A phenylalanine on one of the target's helices marks the binding site, forming a hydrophobic patch with a second phenylalanine and a nearby isoleucine. The target is a DUF1795 domain-containing protein from Pseudothioclava arenosa, and the starting design is a 69-residue minibinder.

Target sequence: MPETGAPIPVQTQARIAGGEIVIAAPRGFCVDPKTLRDAPGASFVLFGHCPAMARDPAQPRPSAPVLLSVTLGPEDNLSDSARIKTIAAFFETDIGRATLARSGRTEDVDLIEARSGQGRLLLKIRDRSAPASVAEAQVFWRMITVIEGRIASLSVMPLAENQVSDARQRELLVEFISQIRAVN

Starting binder sequence: MKISKGELTEEELKKAIKDILKNYKERKKKAKKLQKAFEKEVKKKGSKKSDKKSDKILIMRLIYILFFF

Backbone model:
């Protein structure tokens, strides 16, 4: 009987890119093993909340009601500043904005804000094709950056509209990339 | 043992992840369609300089990873 309610082992880090890259997240966020993918051209890591995933309220609690994810692309030899400038320009086009909607349709997306600097591109996105479910907001923040010579897209996915300020979401993205860089 | 507001239960977490994933149906097709549209735009502008070749490869890869799930 206690065994069915016993804590579940959880991981706070994922090793991807054939073992070359370690992905970590801020305190309280744990790897979702069911969605973890590591393929030659891309890898994906989703982080959920450690207490829920471990069935253990003593686990560290996340600082905000969000999910976090990172998608990592292949290694290349392009310069970091040229990458970010080119990517920022791409998102100003209709095709570029379409890539920010889950539907892939330009009419489903507003690019509300774009900030660039220090090898990072921060985007505030409204995706109208996102489900109107209780579990996900349509407005979210994304960071495009480079990790170990690979394009990376980091996302904060709030669980409900207006529950997490813009500043907090940006702070989470900065902490997220800092945690990743600290372990590589 | 009551889970505080702002923290997900196990069932709420599973629901949130499931909802996120279901919107990525046909992701490969969407990525390919957008890659083709981008290539058509590049050809329409008619520039083949070496700097634009590396930009094209970068953007093709970006489109792919934005739809990877």
């Amino acid at each position: 009987m206690p065994e069915t309610g016993a804590p579940i082992p959880v991981q706070t880090q994922a090793r991807i890119a054939g073992g070359e890259i370690v992905i970590a997240a801020p305190r309280g966020f744990c790897v979702d093993p069911k969605t973890l993918r590591d393929a030659p051209g891309a890898s994906f890591v989703l982080f959920g909340h450690c207490p829920a995933m471990a069935r253990d309220p003593a686990q560290p609690r996340p600082s905000a009601p969000v999910l976090l994810s990172v998608t990592l692309g292949p290694e290349d030899n392009l310069s970091d500043s040229a990458r970010i400038k080119t990517i920022a320009a791409f998102f100003e086009t209709d095709i570029g904005r379409a890539t920010l909607a889950r539907s892939g349709r330009t009419e489903d997306v507003d690019l509300i804000e774009a900030r660039s600097g220090q090898g990072r591109l921060l985007l505030k996105i409204r995706d109208r094709s996102a489900p109107a479910s209780v579990a996900e907001a349509q407005v979210f923040w994304r960071m495009i950056t480079v990790i170990e010579g690979r394009i990376a897209s980091l996302s904060v996915m709030p669980l409900a509209e207006n529950q997490v300020s813009d500043a907090r979401q940006r702070e989470l993205l900065v902490e997220f990339i800092s945690q990743i860089r600290a372990v590589n | 043992m009551k889970i505080s507001k702002g923290e997900l239960t196990e069932e709420e977490l599973k629901k949130a992840i499931k909802d996120i994933l279901k919107n990525y149906k046909e992701r490969k097709k969407k990525a390919k369609k957008l890659q083709k549209a981008f290539e058509k735009e590049v050809k329409k502008k008619g520039s083949k300089k070496s700097d634009k070749k590396s930009d094209k490869i970068l953007i093709m890869r970006l489109i792919y990873i934005l739809f990877f799930f």

That phenylalanine is target F90, and binder residues F38, I59, L62 and I63 gather around it. The binder's second helix also reaches target strand residues T71 and I151, while its N-terminal loop lies against target H49 and L159. Its long first helix runs between these regions.

All structures here are computed rather than measured, so every effect on binding is a prediction. Each candidate is compared with the parent sequence, the best design up to that point, and mutations always refer to the binder.

## Candidate 1: F38Y

F38, in the binder's first helix, rests against target F90. With tyrosine in its place, predicted binding is unchanged. The new ring still meets F90, which suggests that the added hydroxyl neither helps nor obstructs this aromatic contact. The parent sequence keeps F38.

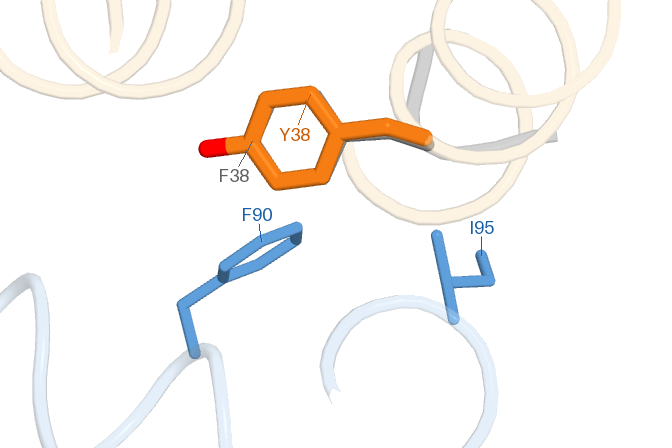
F38Y beside target F90 and I95, with the old side chain in gray, the new one in orange and target residues in blue. In every panel, a dashed line is a polar contact in that particular model; only those that persist from model to model count as bonds in the text.

## Candidate 2: I65P

I65, in the second helix, lies against target T71 and I151. The proline variant is a far poorer predicted binder. P65 touches target A42 instead, and binder L58 and L62 lose their respective contacts with target I151 and F90. Proline cannot donate a backbone hydrogen bond, so it probably distorts the helix as well as removing a well-fitted side chain. The mutation is discarded.

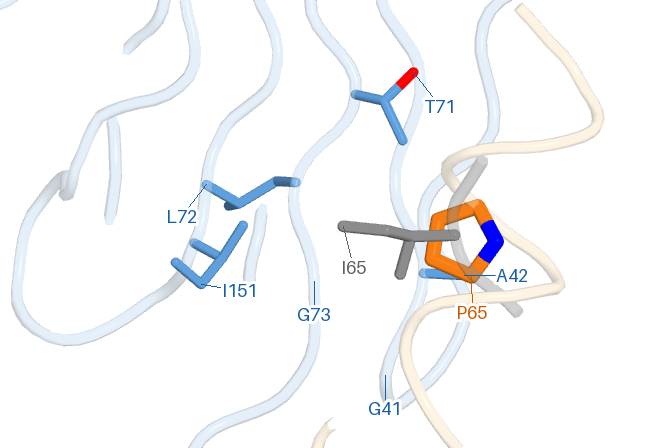
I65P near target A42, T71 and I151.

## Candidate 3: K5P+E12Q+K30I

Loop residue K5 only grazes target R61, and E12 in the first helix has no steady partner. Farther along that helix, K30 touches target S103 and hydrogen-bonds to the backbone of target R102. The combination is computed to be favorable and becomes the parent sequence.

I30 keeps the S103 contact without the hydrogen bond, while P5 and Q12 merely brush target P65 and L159, respectively. These contacts do not explain the gain, and no single mutation can be credited.

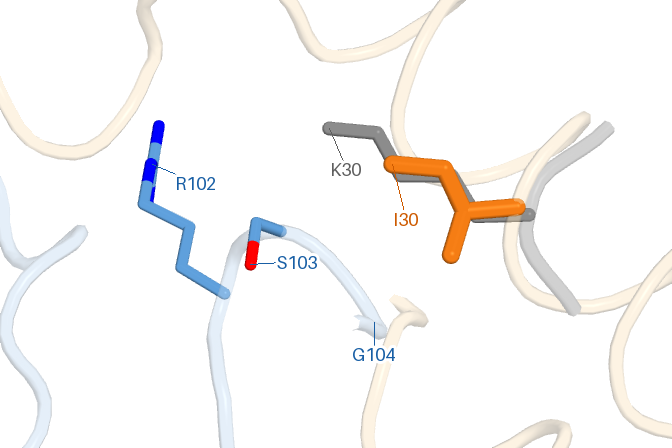
K30I beside target R102, S103 and G104.

## Candidate 4: L8I+L58F+F67H

Loop residue L8 sits against target H49, P65 and L159, with a backbone hydrogen bond to H49. In the second helix, L58 contacts target L78, R83, T86, I87 and I151, and F67 meets target T99 and G104. Computed binding stays about level, and the set is not kept.

I8 preserves the loop contacts and adds target V66, whereas F58 retains only R83, I87 and I151. H67 hydrogen-bonds to the T99 backbone and touches target R102. Gains and losses may cancel, or each may simply be small.

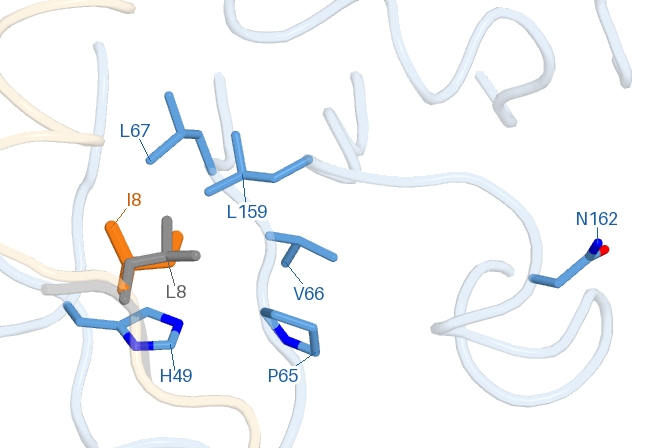
L8I among target H49, P65, V66 and L159.

## Candidate 5: P5K+S54K+F68Q

P5 lightly touches target P65, as second-helix S54 does target L78. Near the C-terminus, F68 spreads over target R37, A42, S43, F44 and T71. This candidate is predicted to bind about as well as the parent sequence, which stays in place.

K54 leans on L78, K5 skims target P62, and Q68 keeps only A42 and T71. The broad aromatic contact at position 68 thus seems dispensable, unless the other mutations compensate for it.

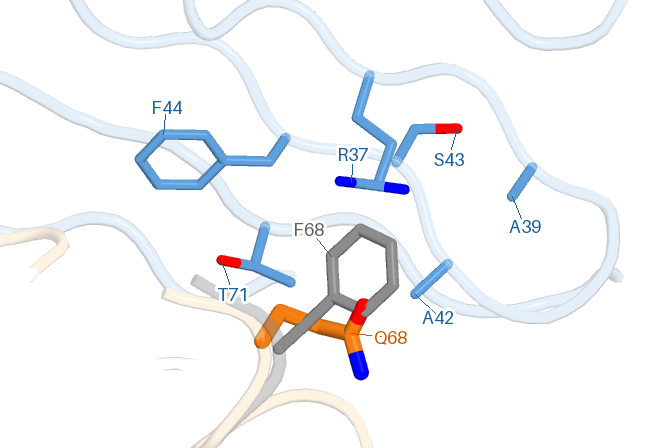
F68Q against target R37, A42, S43, F44 and T71.

## Candidate 6: L13Q

L13, early in the first helix, touches target M53. Glutamine leaves predicted binding unchanged and is not carried forward. It lies against target G48, H49 and L67 and hydrogen-bonds to the H49 backbone. The new bond may only repay the cost of taking a polar amide out of water.

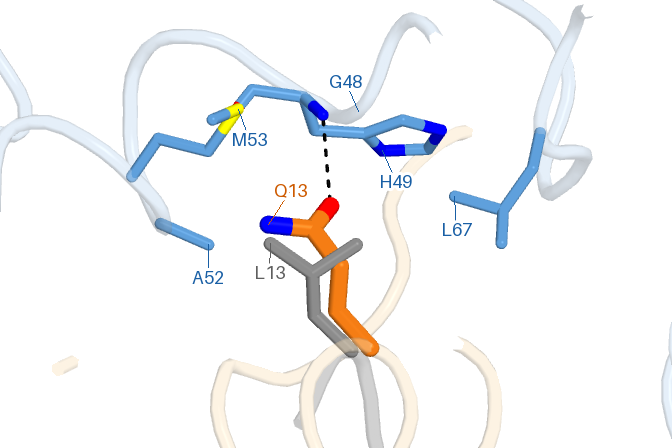
L13Q with target G48, H49, M53 and L67.

## Candidate 7: L58I

L58, nestled among target L78, R83, T86, I87 and I151, now changes alone to its isomer. The mutation is computed to be neutral, so leucine stays. I58 holds L78, R83 and I87 but gives up T86 and I151. Hydrophobic character may matter more here than exact shape.

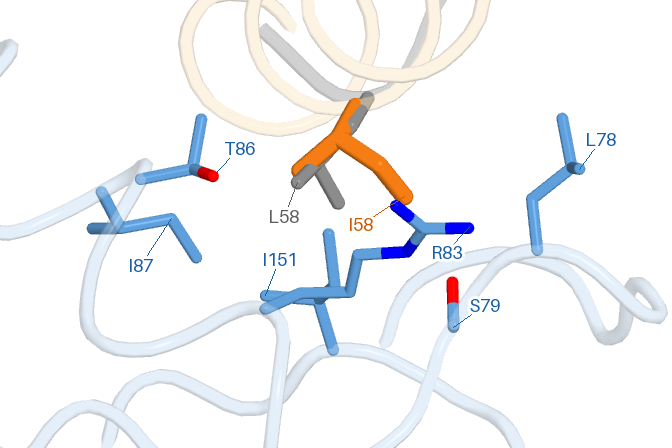
L58I among target L78, R83, T86, I87 and I151.

## Candidate 8: L8W+L58T+F68I

These mutations span three regions: L8 lies by target H49, P65 and L159, L58 in the patch around target I87 and I151, and F68 on the strands around target A42 and F44. Predicted binding is reduced, and the set is dropped.

W8 adds target V66 and L67 but loses the backbone hydrogen bond to H49. T58 hydrogen-bonds to target D76 while leaving target L78, R83 and T86, and I68 keeps only A42. A crowded loop or a small polar residue in a hydrophobic patch could account for the decline, but the three effects cannot be separated.

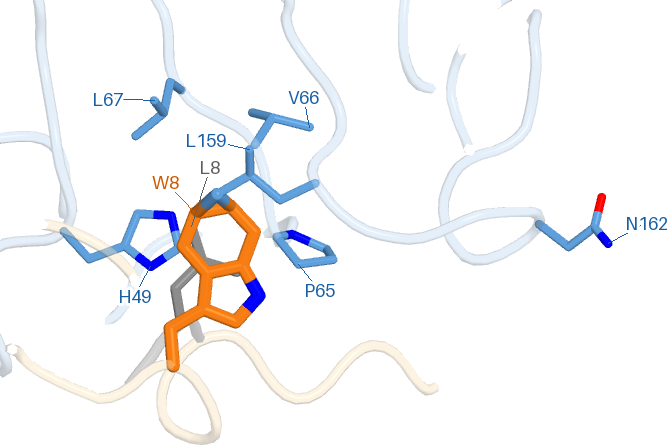
L8W beside target H49, P65, V66, L67 and L159.

## Candidate 9: G6E

G6, in the N-terminal loop, makes only glancing contact with target H49 and the target loop from P62 to P65. Computed binding holds steady with glutamate. E6 settles against target S63 and A64 but forms no salt bridge, so its charge probably has little to offer. Glycine is retained.

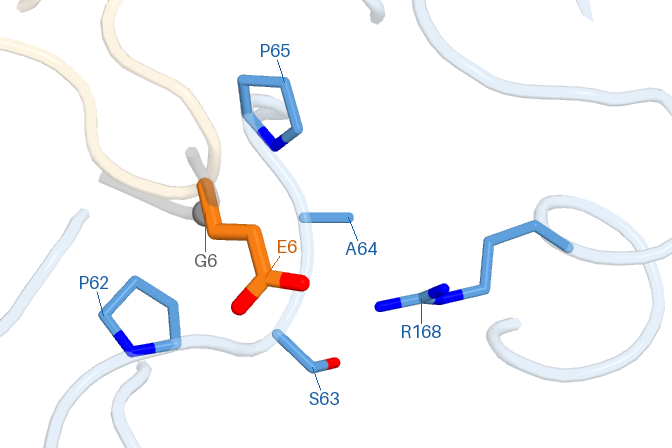
G6E along target P62, S63, A64 and P65.

## Candidate 10: E10W

E10, near the start of the first helix, forms a salt bridge with target R55. The tryptophan variant is neither a better nor a poorer predicted binder and is set aside. W10 rests on target A52 and M53, and binder K14 is no longer close to the like charge of R55. Nonpolar contact and reduced repulsion plausibly offset the lost bridge.

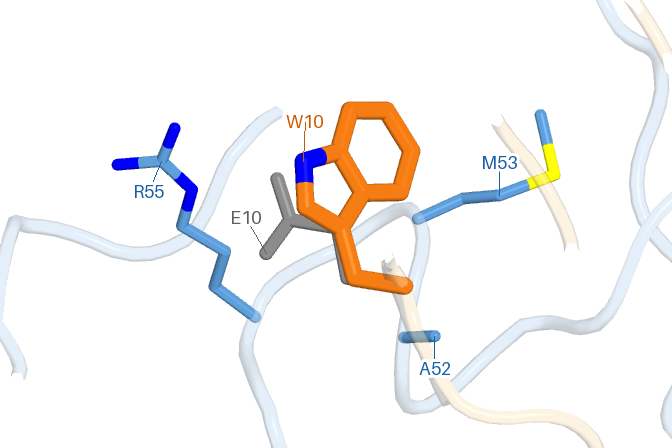
E10W near target A52, M53 and R55.

## Candidate 11: I59M

I59, in the second helix, contacts target T86, I87 and F90. Predicted binding is unchanged with methionine, and the parent sequence stands. M59 reaches the same residues, although binder D55 loses its hydrogen bond to T86 and binder L58 its contact there. A flexible hydrophobic chain appears to serve about as well as a branched one.

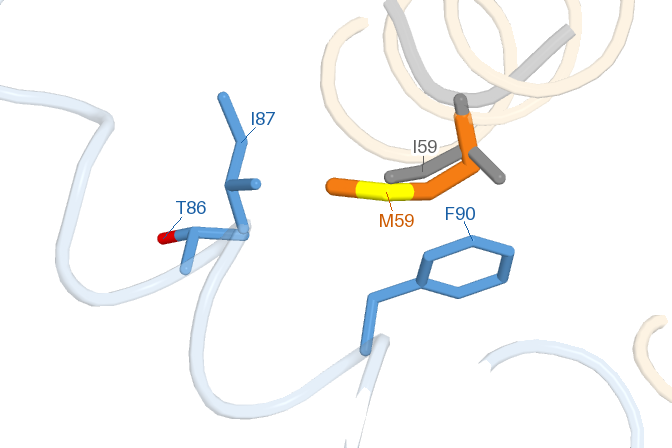
I59M against target T86, I87 and F90.

## Candidate 12: F67S

F67, at the end of the second helix, lies on target T99 and G104. Shortening it to serine is computed to be neutral. S67 has no steady target contact, and binder F68 loses target S43, so the ring at position 67 apparently contributes little despite touching the target. The mutation is not adopted.

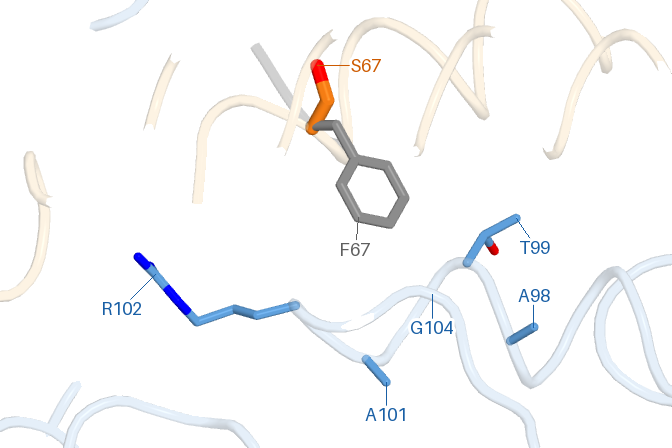
F67S near target T99, R102 and G104.

## Candidate 13: Y24R

Y24, midway along the first helix, has no lasting target contact in the model of the parent sequence. With arginine, computed binding goes up, and this candidate becomes the parent sequence.

R24 lies along target T35 and R37 and hydrogen-bonds to the T35 backbone. Arginine's length and hydrogen-bond donors suit it to reaching a backbone carbonyl, a benefit that seems to outweigh the nearby positive charge of R37. Contacts also shift elsewhere, including a new one between binder L8 and target V66, and these may contribute.

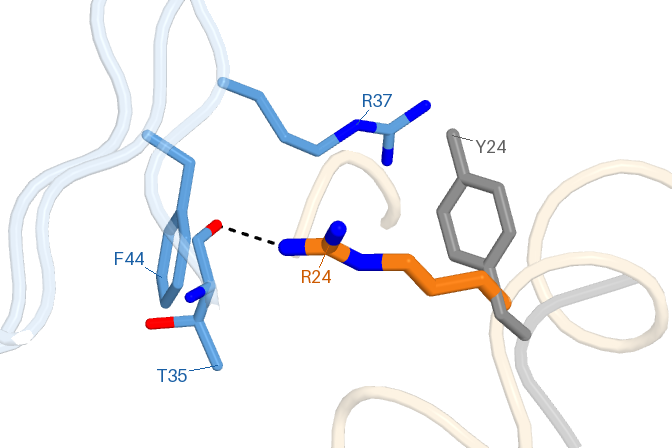
Y24R beside target T35, R37 and F44.

## Candidate 14: L21E+F38Y+D55E

In the first helix, L21 touches target K34 and T35, and F38 meets target F90. In the second, D55 touches target T86 and forms a salt bridge with target R83. Together the mutations leave predicted binding unchanged, and none is kept.

Y38 stays on F90, E21 keeps only T35, and E55 retains T86 without the bridge. Neither glutamate pairs with K34 or R83, so a positive neighbor does not guarantee a salt bridge.

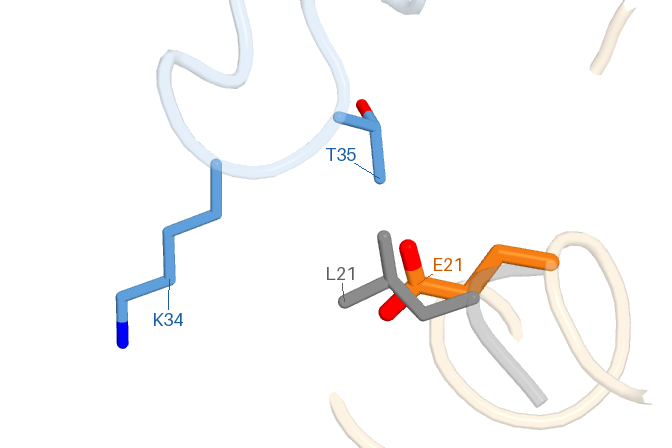
L21E next to target K34 and T35.

## Candidate 15: L13Q

L13Q returns in a parent sequence carrying R24, where L13 touches target L67. Once again, computed binding is about the same, and leucine remains. Q13 meets target G48 and hydrogen-bonds to the backbone of target H49. The matching results in two backgrounds suggest an even trade between polar and nonpolar contact.

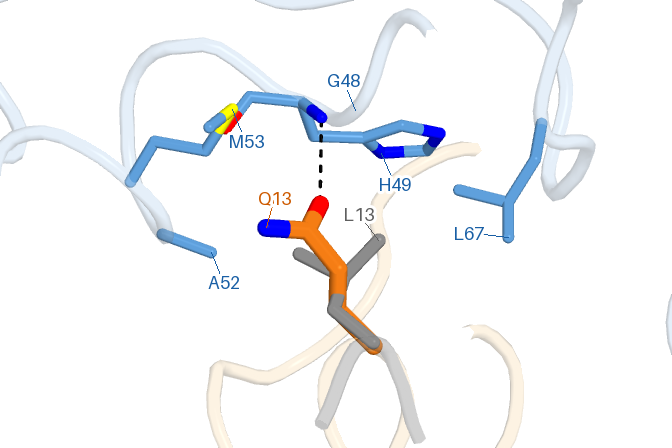
L13Q near target G48, H49 and L67.

## What the target wants from a binder

The best design overall is candidate 13, which carries K5P+E12Q+Y24R+K30I. It is predicted to bind better than the starting design, and its interface is modeled with confidence.

Final binder sequence: MKISPGELTEEQLKKAIKDILKNRKERKKIAKKLQKAFEKEVKKKGSKKSDKKSDKILIMRLIYILFFF

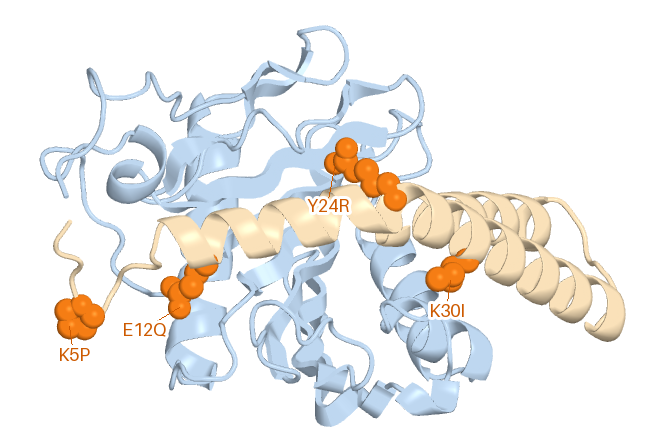
The final complex, with the target in pale blue, the binder in pale orange and side chains that differ from the start as orange spheres.

The predictions favor an intact second helix that presents hydrophobic side chains to target I87, F90, F91 and I151. Binder L58, I59, L62, I63, I65 and L66 form this face, joined by an aromatic residue at position 38. Conservative replacements are tolerated at 38, 58 and 59, while the roles of 62, 63 and 66 are inferred from contacts alone.

Beyond this core, the models favor arginine at binder position 24, within reach of the target T35 backbone, and P5, Q12 and I30 as a group. Leucine or isoleucine at position 8 preserves the backbone hydrogen bond to target H49. Positions 6, 10, 13 and 67 accept quite different side chains with little predicted effect, so a new contact there need not be a gain.

The clearest thing to avoid is proline at binder position 65. The predictions also disfavor L8W+L58T+F68I, which enlarges the loop residue while shrinking two hydrophobic side chains, although the share of each mutation is unknown.